The target is the UPF0102 protein Smed_3545 from Sinorhizobium medicae.

Target sequence (residues cited without a prefix): MKAERSDDLKLKALKRGHLAEYRAALCLILKGYRIVAMRYRTRLGEIDIIARRGDLIACVEVKARRSFDDAIFAVSSTAQRRIRAASEVWLSRQGDFHRLSLRYDIVAVMPWRWPRHLTDAF

Starting antibody Fv (heavy chain H: and light chain L:, each numbered sequentially): VH: EVQLVQSGAEVKKPGSSVKVSCKASGGTFSLAVISWVRQAPGQGLEWMGGIHIFLDTTNYAQKFQGRVTITADESTSTAYMELSSLRSEDTAVYYCARILFRRLMIAIWGQGTLVTVSS VL: NFMLTQPHSVSESPGKTVTISCTRSSGSTSSYSIYWYQQRPGSAPTTVIYRNDKRPSGVPDRFSGSIDSSSNSASLTISGLKTEDEADYYCQSFGNSPLYWVFGGGTKLTVL

Predicted complex (target, then binder):
Amino acid sequence: MKAERSDDLKLKALKRGHLAEYRAALCLILKGYRIVAMRYRTRLGEIDIIARRGDLIACVEVKARRSFDDAIFAVSSTAQRRIRAASEVWLSRQGDFHRLSLRYDIVAVMPWRWPRHLTDAF
Amino acid sequence: EVQLVQSGAEVKKPGSSVKVSCKASGGTFSLAVISWVRQAPGQGLEWMGGIHIFLDTTNYAQKFQGRVTITADESTSTAYMELSSLRSEDTAVYYCARILFRRLMIAIWGQGTLVTVSS
Amino acid sequence: NFMLTQPHSVSESPGKTVTISCTRSSGSTSSYSIYWYQQRPGSAPTTVIYRNDKRPSGVPDRFSGSIDSSSNSASLTISGLKTEDEADYYCQSFGNSPLYWVFGGGTKLTVL
């Protein structure tokens, strides 16, 4: 169907230029989070978005998908280890580290639909 | 499970140096933050300094600045504390402790290493 | 730079409740986290309270922690006191880095 082909092209566009990450960030901002970092990288791993609301730190993996029926929201065990390692590096550099709590989330970004935020996903 | 196992007791003469080891198991050693704390007989806990292994940074308590050196060897998952120019007042039990960031900074302690400084 | 001040000793009878204070010299305890360690003679310290009021697995719920902003202090409370609770207790906080620890002077708890 033409709608399916249009969704495929839009998905490709979302992945190019990191549009999915910007849409995920907007979703988080509208939920009251402040974006602390985008594409945070260390030699041990990386985090797509780090967002803060109060003393809560959301370490967010962004997934660009055609629809929510795609069943691949799981973060692999390797990716989980990398995200956790990077989050510990980030936390250790914060002056208020002792008040902060880490949470690991997924934001699924789809064409033509509002992103879905899965808190405490891994 | 994170565990810290320290080297055995040592007897040293004044003016010499001691190097205490702290071998970590469990967790990811390259991410470890390890502090060193001592306790003289009948006295309280005294923070000496610590190391963030990944960031390769150290911080020392002012009292020990210049006499203490804290290092780590990632290949053996072992942290070290070296105290130089030993005096009788340095007789103490020396502990290492590791912070677990994802457990809200709870500390896991080694068993302690007695260092006795006597002539 | 800040200091943590504890009473030198406290005593109480079995079955009763004891409270050990920890007062911070500068800054606010509501902005910092206080940790409590128990040390029995001849043993390494063990954590009994972390992040002000949380208990590690295995620590009895008769141990509790609290913060009082008006006095800039934290408290360790032990209810239903047992003779096995006789130990030294230390409060601890971090400075502006996990590589900067500050201990209180310690409190000897005697159970009479």

All structures and binding outcomes described here are computer predictions, not measurements.

## Variant 1

H:Phe54Trp/L:Asn96Leu on the binder lowers predicted binding relative to the parent sequence, here the starting design. The mutations enlarge an aromatic ring in CDR-H2 and make a polar CDR-L3 position hydrophobic. Neither design docks reliably, so contacts cannot explain the loss.

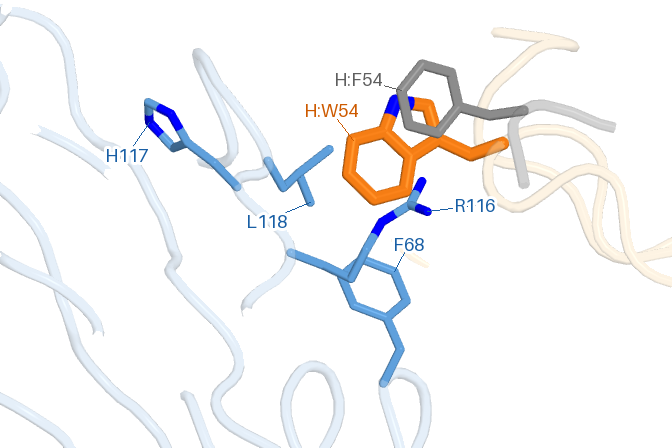
H:Phe54Trp with the old binder laid onto the new pose, showing the old side chain in gray, the new in orange, and target Phe68, Arg116, His117 and Leu118 in blue. Only one of the repeated predictions is pictured each time, with dashes for its possible hydrogen bonds; a bond that most other predictions lack is treated as absent in the text.

## Variant 2

The L:Tyr32Ser/L:Arg51Trp substitutions reduce predicted affinity. CDR-L1 loses a ring, while CDR-L2 trades a flexible, positively charged side chain for a bulky indole. The binding geometry is uncertain, and neither mutation can be blamed alone.

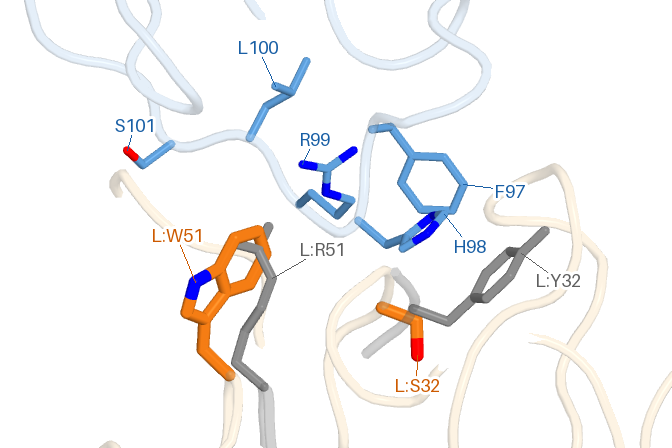
L:Tyr32Ser/L:Arg51Trp with target residues Phe97 to Ser101.

## Variant 3

When H:Leu31Tyr/H:Met105Trp is introduced into the parent sequence, modelled binding declines. Large aromatics in CDR-H1 and CDR-H3 offer more surface to bury, but they need room, and no well-defined complex emerges.

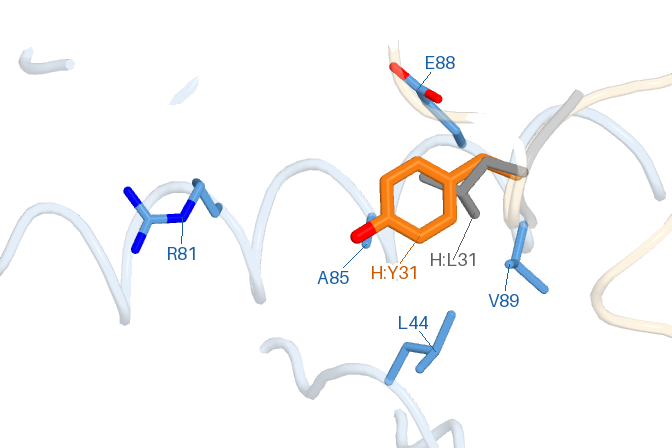
H:Leu31Tyr with target Leu44, Ala85, Glu88 and Val89.

## Variant 4

Given H:His52Phe/L:Arg51Tyr, the variant is expected to fall short of the parent sequence. H:52 loses its side-chain hydrogen bonding capacity and L:51 its charge. Either might matter, though the docking is too uncertain to tell.

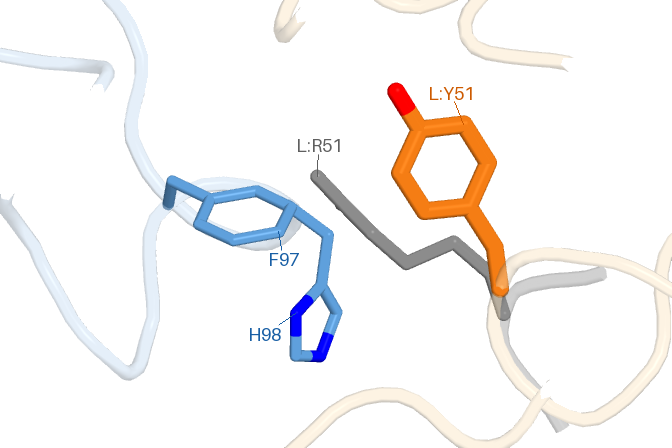
L:Arg51Tyr with target Phe97 and His98, the old binder superimposed on the new pose.

## Variant 5

H:Met105Phe on the binder brings predicted binding down. No contacts can be assigned, but this single mutation suggests that a rigid ring suits H:105 poorly, consistent with the tryptophan in variant 3.

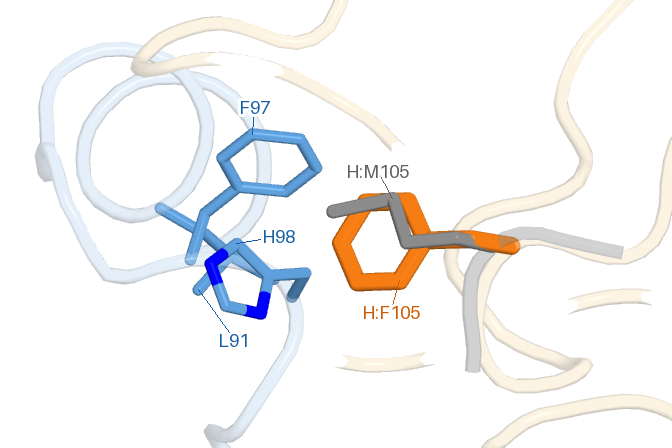
H:Met105Phe with target Leu91, Phe97 and His98.

## Variant 6

The H:Phe54Val/L:Arg51Leu substitutions reduce computed affinity. Aliphatic side chains replace a ring and a charge, again without a dependable pose. Each replacement of L:Arg51 has accompanied a loss, although always alongside another mutation.

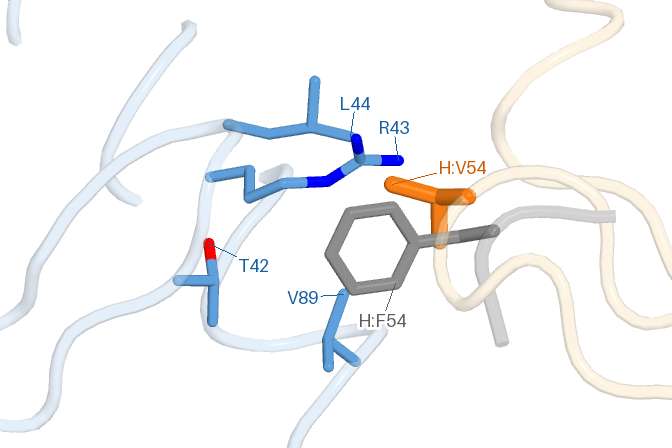
H:Phe54Val with target Thr42, Arg43, Leu44 and Val89.

## Variant 7

When H:Arg102Ser/H:Leu104Gly enters the parent sequence, predicted binding declines. CDR-H3 gives up charge and hydrophobic bulk, and glycine may loosen the loop. With the interface unresolved, these remain only possible causes.

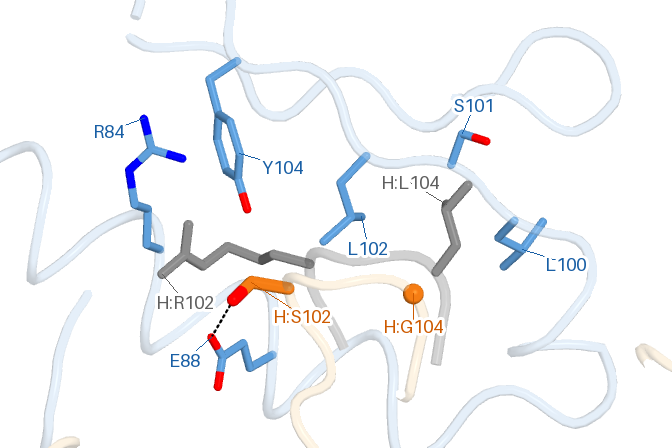
H:Arg102Ser/H:Leu104Gly with target Arg84, Glu88 and Leu100 to Leu102.

## Variant 8

Given L:Pro98Lys, the variant is expected to bind less well than the parent sequence. Proline restrains the backbone, so a flexible, charged lysine may unsettle CDR-L3, but there is no trustworthy complex in which to check this.

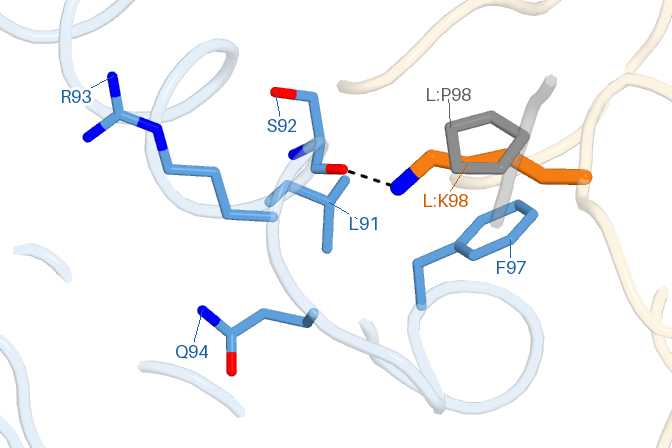
L:Pro98Lys with target Leu91 to Gln94 and Phe97.

## Variant 9

With L:Ser31His/L:Ser97Val on the binder, predicted binding is down. Small polar residues in CDR-L1 and CDR-L3 become bulkier, and the placement on the target stays too doubtful to supply a reason. The starting design remains the parent sequence.

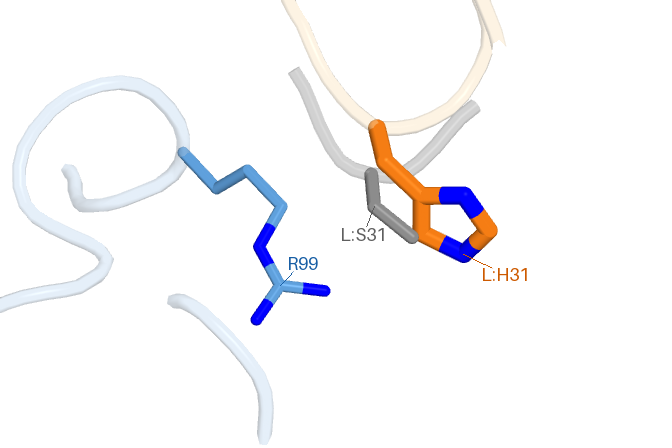
L:Ser31His with target Arg99.

## Variant 10

The H:Phe54Tyr substitution greatly enhances predicted affinity. The parent sequence has no reliable pose, whereas this variant docks in a defined way. H:Tyr54 rests against the target's Thr42, Arg43 and Leu44 loop and helical Val89. Its backbone hydrogen-bonds to Arg43, and its side chain to that residue's backbone.

Tyrosine adds only a hydroxyl, which probably fixes the ring in place against the loop. Phenylalanine, tryptophan and valine all lack this group. The variant becomes the parent sequence.

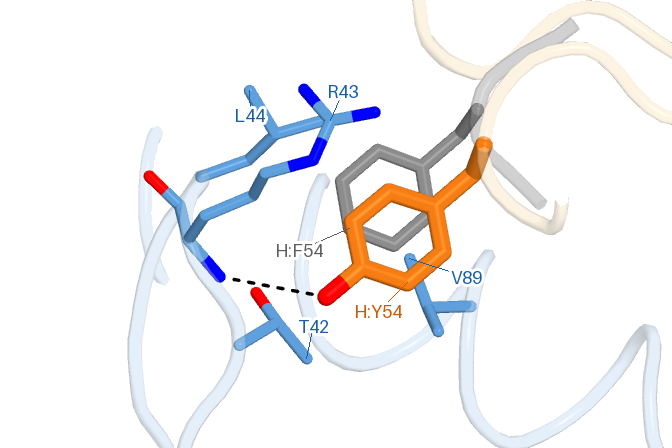
H:Phe54Tyr with target Thr42, Arg43, Leu44 and Val89.

## Variant 11

When H:Met105Ala/L:Leu99Gly is introduced, modelled binding improves. Alanine keeps methionine's contact with target Phe97, while L:99 makes no lasting contact before or after. Elsewhere, L:Arg51 gains a hydrogen bond to the Phe97 backbone and packing against Arg99.

Less bulk may let this part of the target settle closer, which would fit the losses seen with aromatics at H:105. The two mutations are not separated here, and both are carried forward.

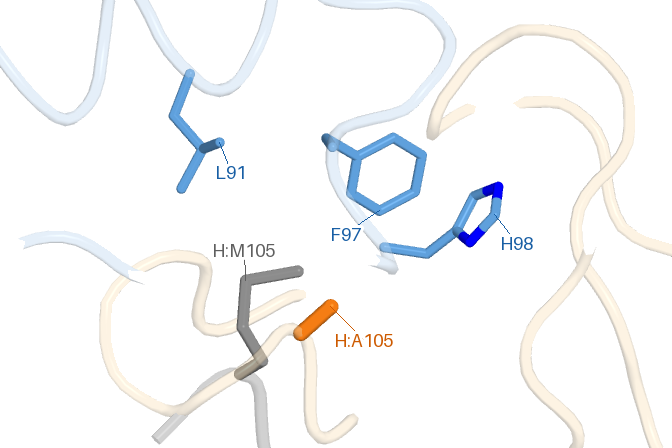
H:Met105Ala with target Leu91, Phe97 and His98.

## Variant 12

Given H:Phe101Leu/L:Ser30Gly/L:Phe94Trp, the variant is expected to surpass the parent sequence. Leucine at H:101 retains contact with target Glu88, Ser92 and Phe97 but gives up Leu91. The larger ring at L:94 keeps Phe97 and also reaches His98. Neither residue at L:30 steadily engages the target.

Broader aromatic packing may outweigh the lost contact, but the gain belongs to the set, and all three mutations are retained.

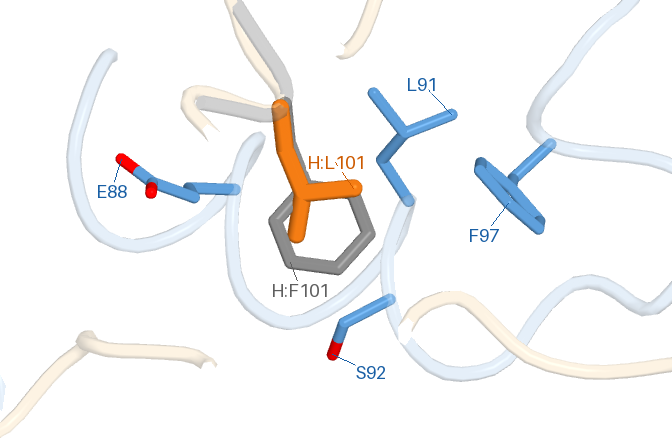
H:Phe101Leu with target Glu88, Leu91, Ser92 and Phe97.

## Variant 13

H:His52Asn/L:Tyr100Phe on the binder raises predicted binding slightly. Histidine both presses against target Ser92 and hydrogen-bonds to it, whereas asparagine keeps only the bond. A compact polar group thus appears sufficient. L:100 has no persistent contact in either form, and the contacts do not clearly explain the small gain. Both mutations join the parent sequence.

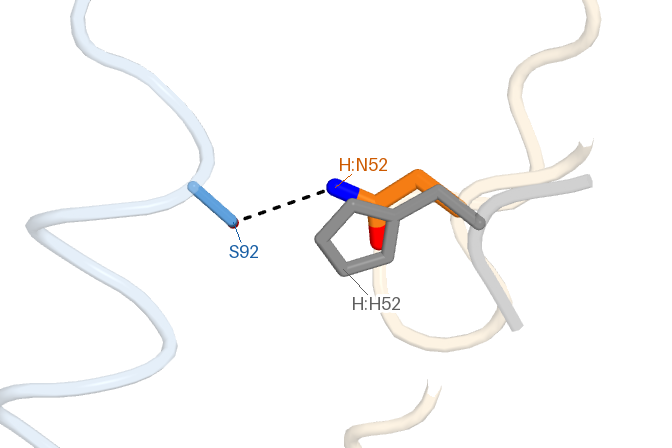
H:His52Asn with target Ser92.

## Variant 14

The H:Arg102Gly/H:Leu104Gly/H:Ile106Leu substitutions reduce predicted affinity. H:Arg102 forms a salt bridge with target Glu88 and lies against target Leu102 and Arg84, despite the latter's like charge. Glycine merely grazes Glu88 and Leu91. H:104 loses its faint contact with Leu100 and Ser101, and H:106 has no stable contact either way.

Other contacts shift too. H:Leu101 leaves Glu88, and L:Arg51 loses its His98 packing and moves a hydrogen bond from the Phe97 backbone to that of Arg99. L:Ser31 gains a hydrogen bond to His98. Losing the salt bridge is a plausible cost, as is a floppier loop. The parent sequence is unchanged.

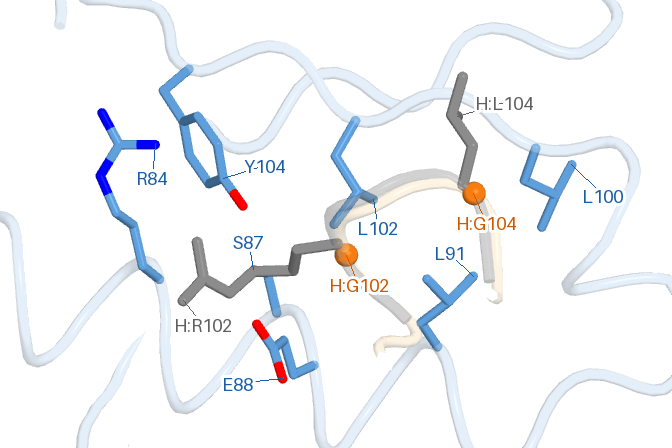
H:Arg102Gly/H:Leu104Gly with target Arg84, Glu88, Leu91, Leu100 and Leu102.

## Variant 15

When H:Leu101Phe/L:Gly99Leu restores two starting residues, computed binding declines. Phenylalanine regains target Leu91 while keeping Glu88, Ser92 and Phe97, and L:99 still makes no sustained contact. The H:Tyr54 backbone also recovers a hydrogen bond to Arg43 that the parent sequence has lost.

However, H:Arg102 loses its salt bridge and its packing against target Glu88 and Leu102. The added bulk may displace this arginine, costing more than the new contacts return. Neither mutation is kept.

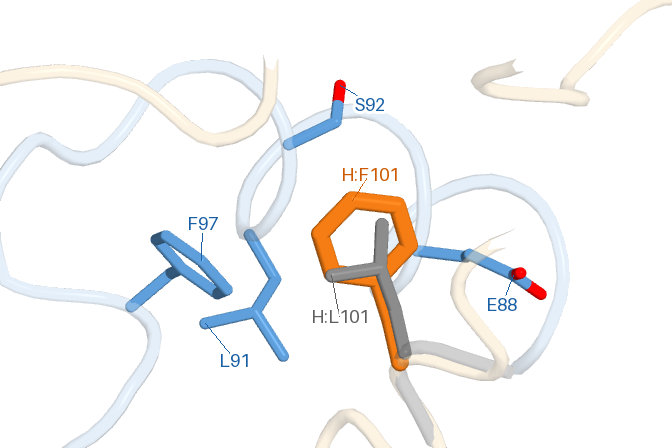
H:Leu101Phe with target Glu88, Leu91, Ser92 and Phe97.

## What the predictions favor

Variant 13 is the best design overall, with a confidently modelled interface and far better predicted binding than the start. It carries H:His52Asn/H:Phe54Tyr/H:Phe101Leu/H:Met105Ala and L:Ser30Gly/L:Phe94Trp/L:Leu99Gly/L:Tyr100Phe.

Final sequence: VH: EVQLVQSGAEVKKPGSSVKVSCKASGGTFSLAVISWVRQAPGQGLEWMGGINIYLDTTNYAQKFQGRVTITADESTSTAYMELSSLRSEDTAVYYCARILLRRLAIAIWGQGTLVTVSS VL: NFMLTQPHSVSESPGKTVTISCTRSSGSTGSYSIYWYQQRPGSAPTTVIYRNDKRPSGVPDRFSGSIDSSSNSASLTISGLKTEDEADYYCQSWGNSPGFWVFGGGTKLTVL

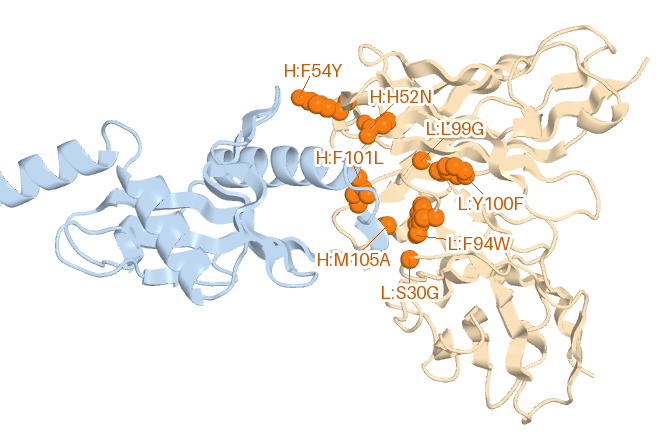
The final complex, with the target in pale blue, the binder in pale orange and side chains that differ from the start as orange spheres.

The predictions most clearly favor tyrosine at H:54, whose ring meets target Arg43, Leu44 and Val89 and whose hydroxyl bonds to the Arg43 backbone. Along the target helix from Arg84 to Arg93, they favor a long cation at H:102 for Glu88, a small hydrogen-bonding residue at H:52 for Ser92, and moderate hydrophobic bulk at H:101. H:Leu31 and H:Leu55 add packing on this helix.

Target Phe97 gathers a hydrophobic cluster of H:Leu101, H:Ala105, L:Trp94 and L:Pro98, with the tryptophan and L:Ser33 also touching His98. Beside it, L:Arg51 donates hydrogen bonds to the backbone of target Phe97, His98 and Leu100, and L:Ser31 bonds to Arg99.

The predictions disfavor phenylalanine at H:105 and lysine at L:98. Less certainly, because the mutations come in groups, they disfavor replacing L:Arg51, stripping H:Arg102 and H:Leu104, or restoring bulk at H:101 and L:99. Overall, they favor well-placed polar groups around snug hydrophobic packing over simply adding larger side chains.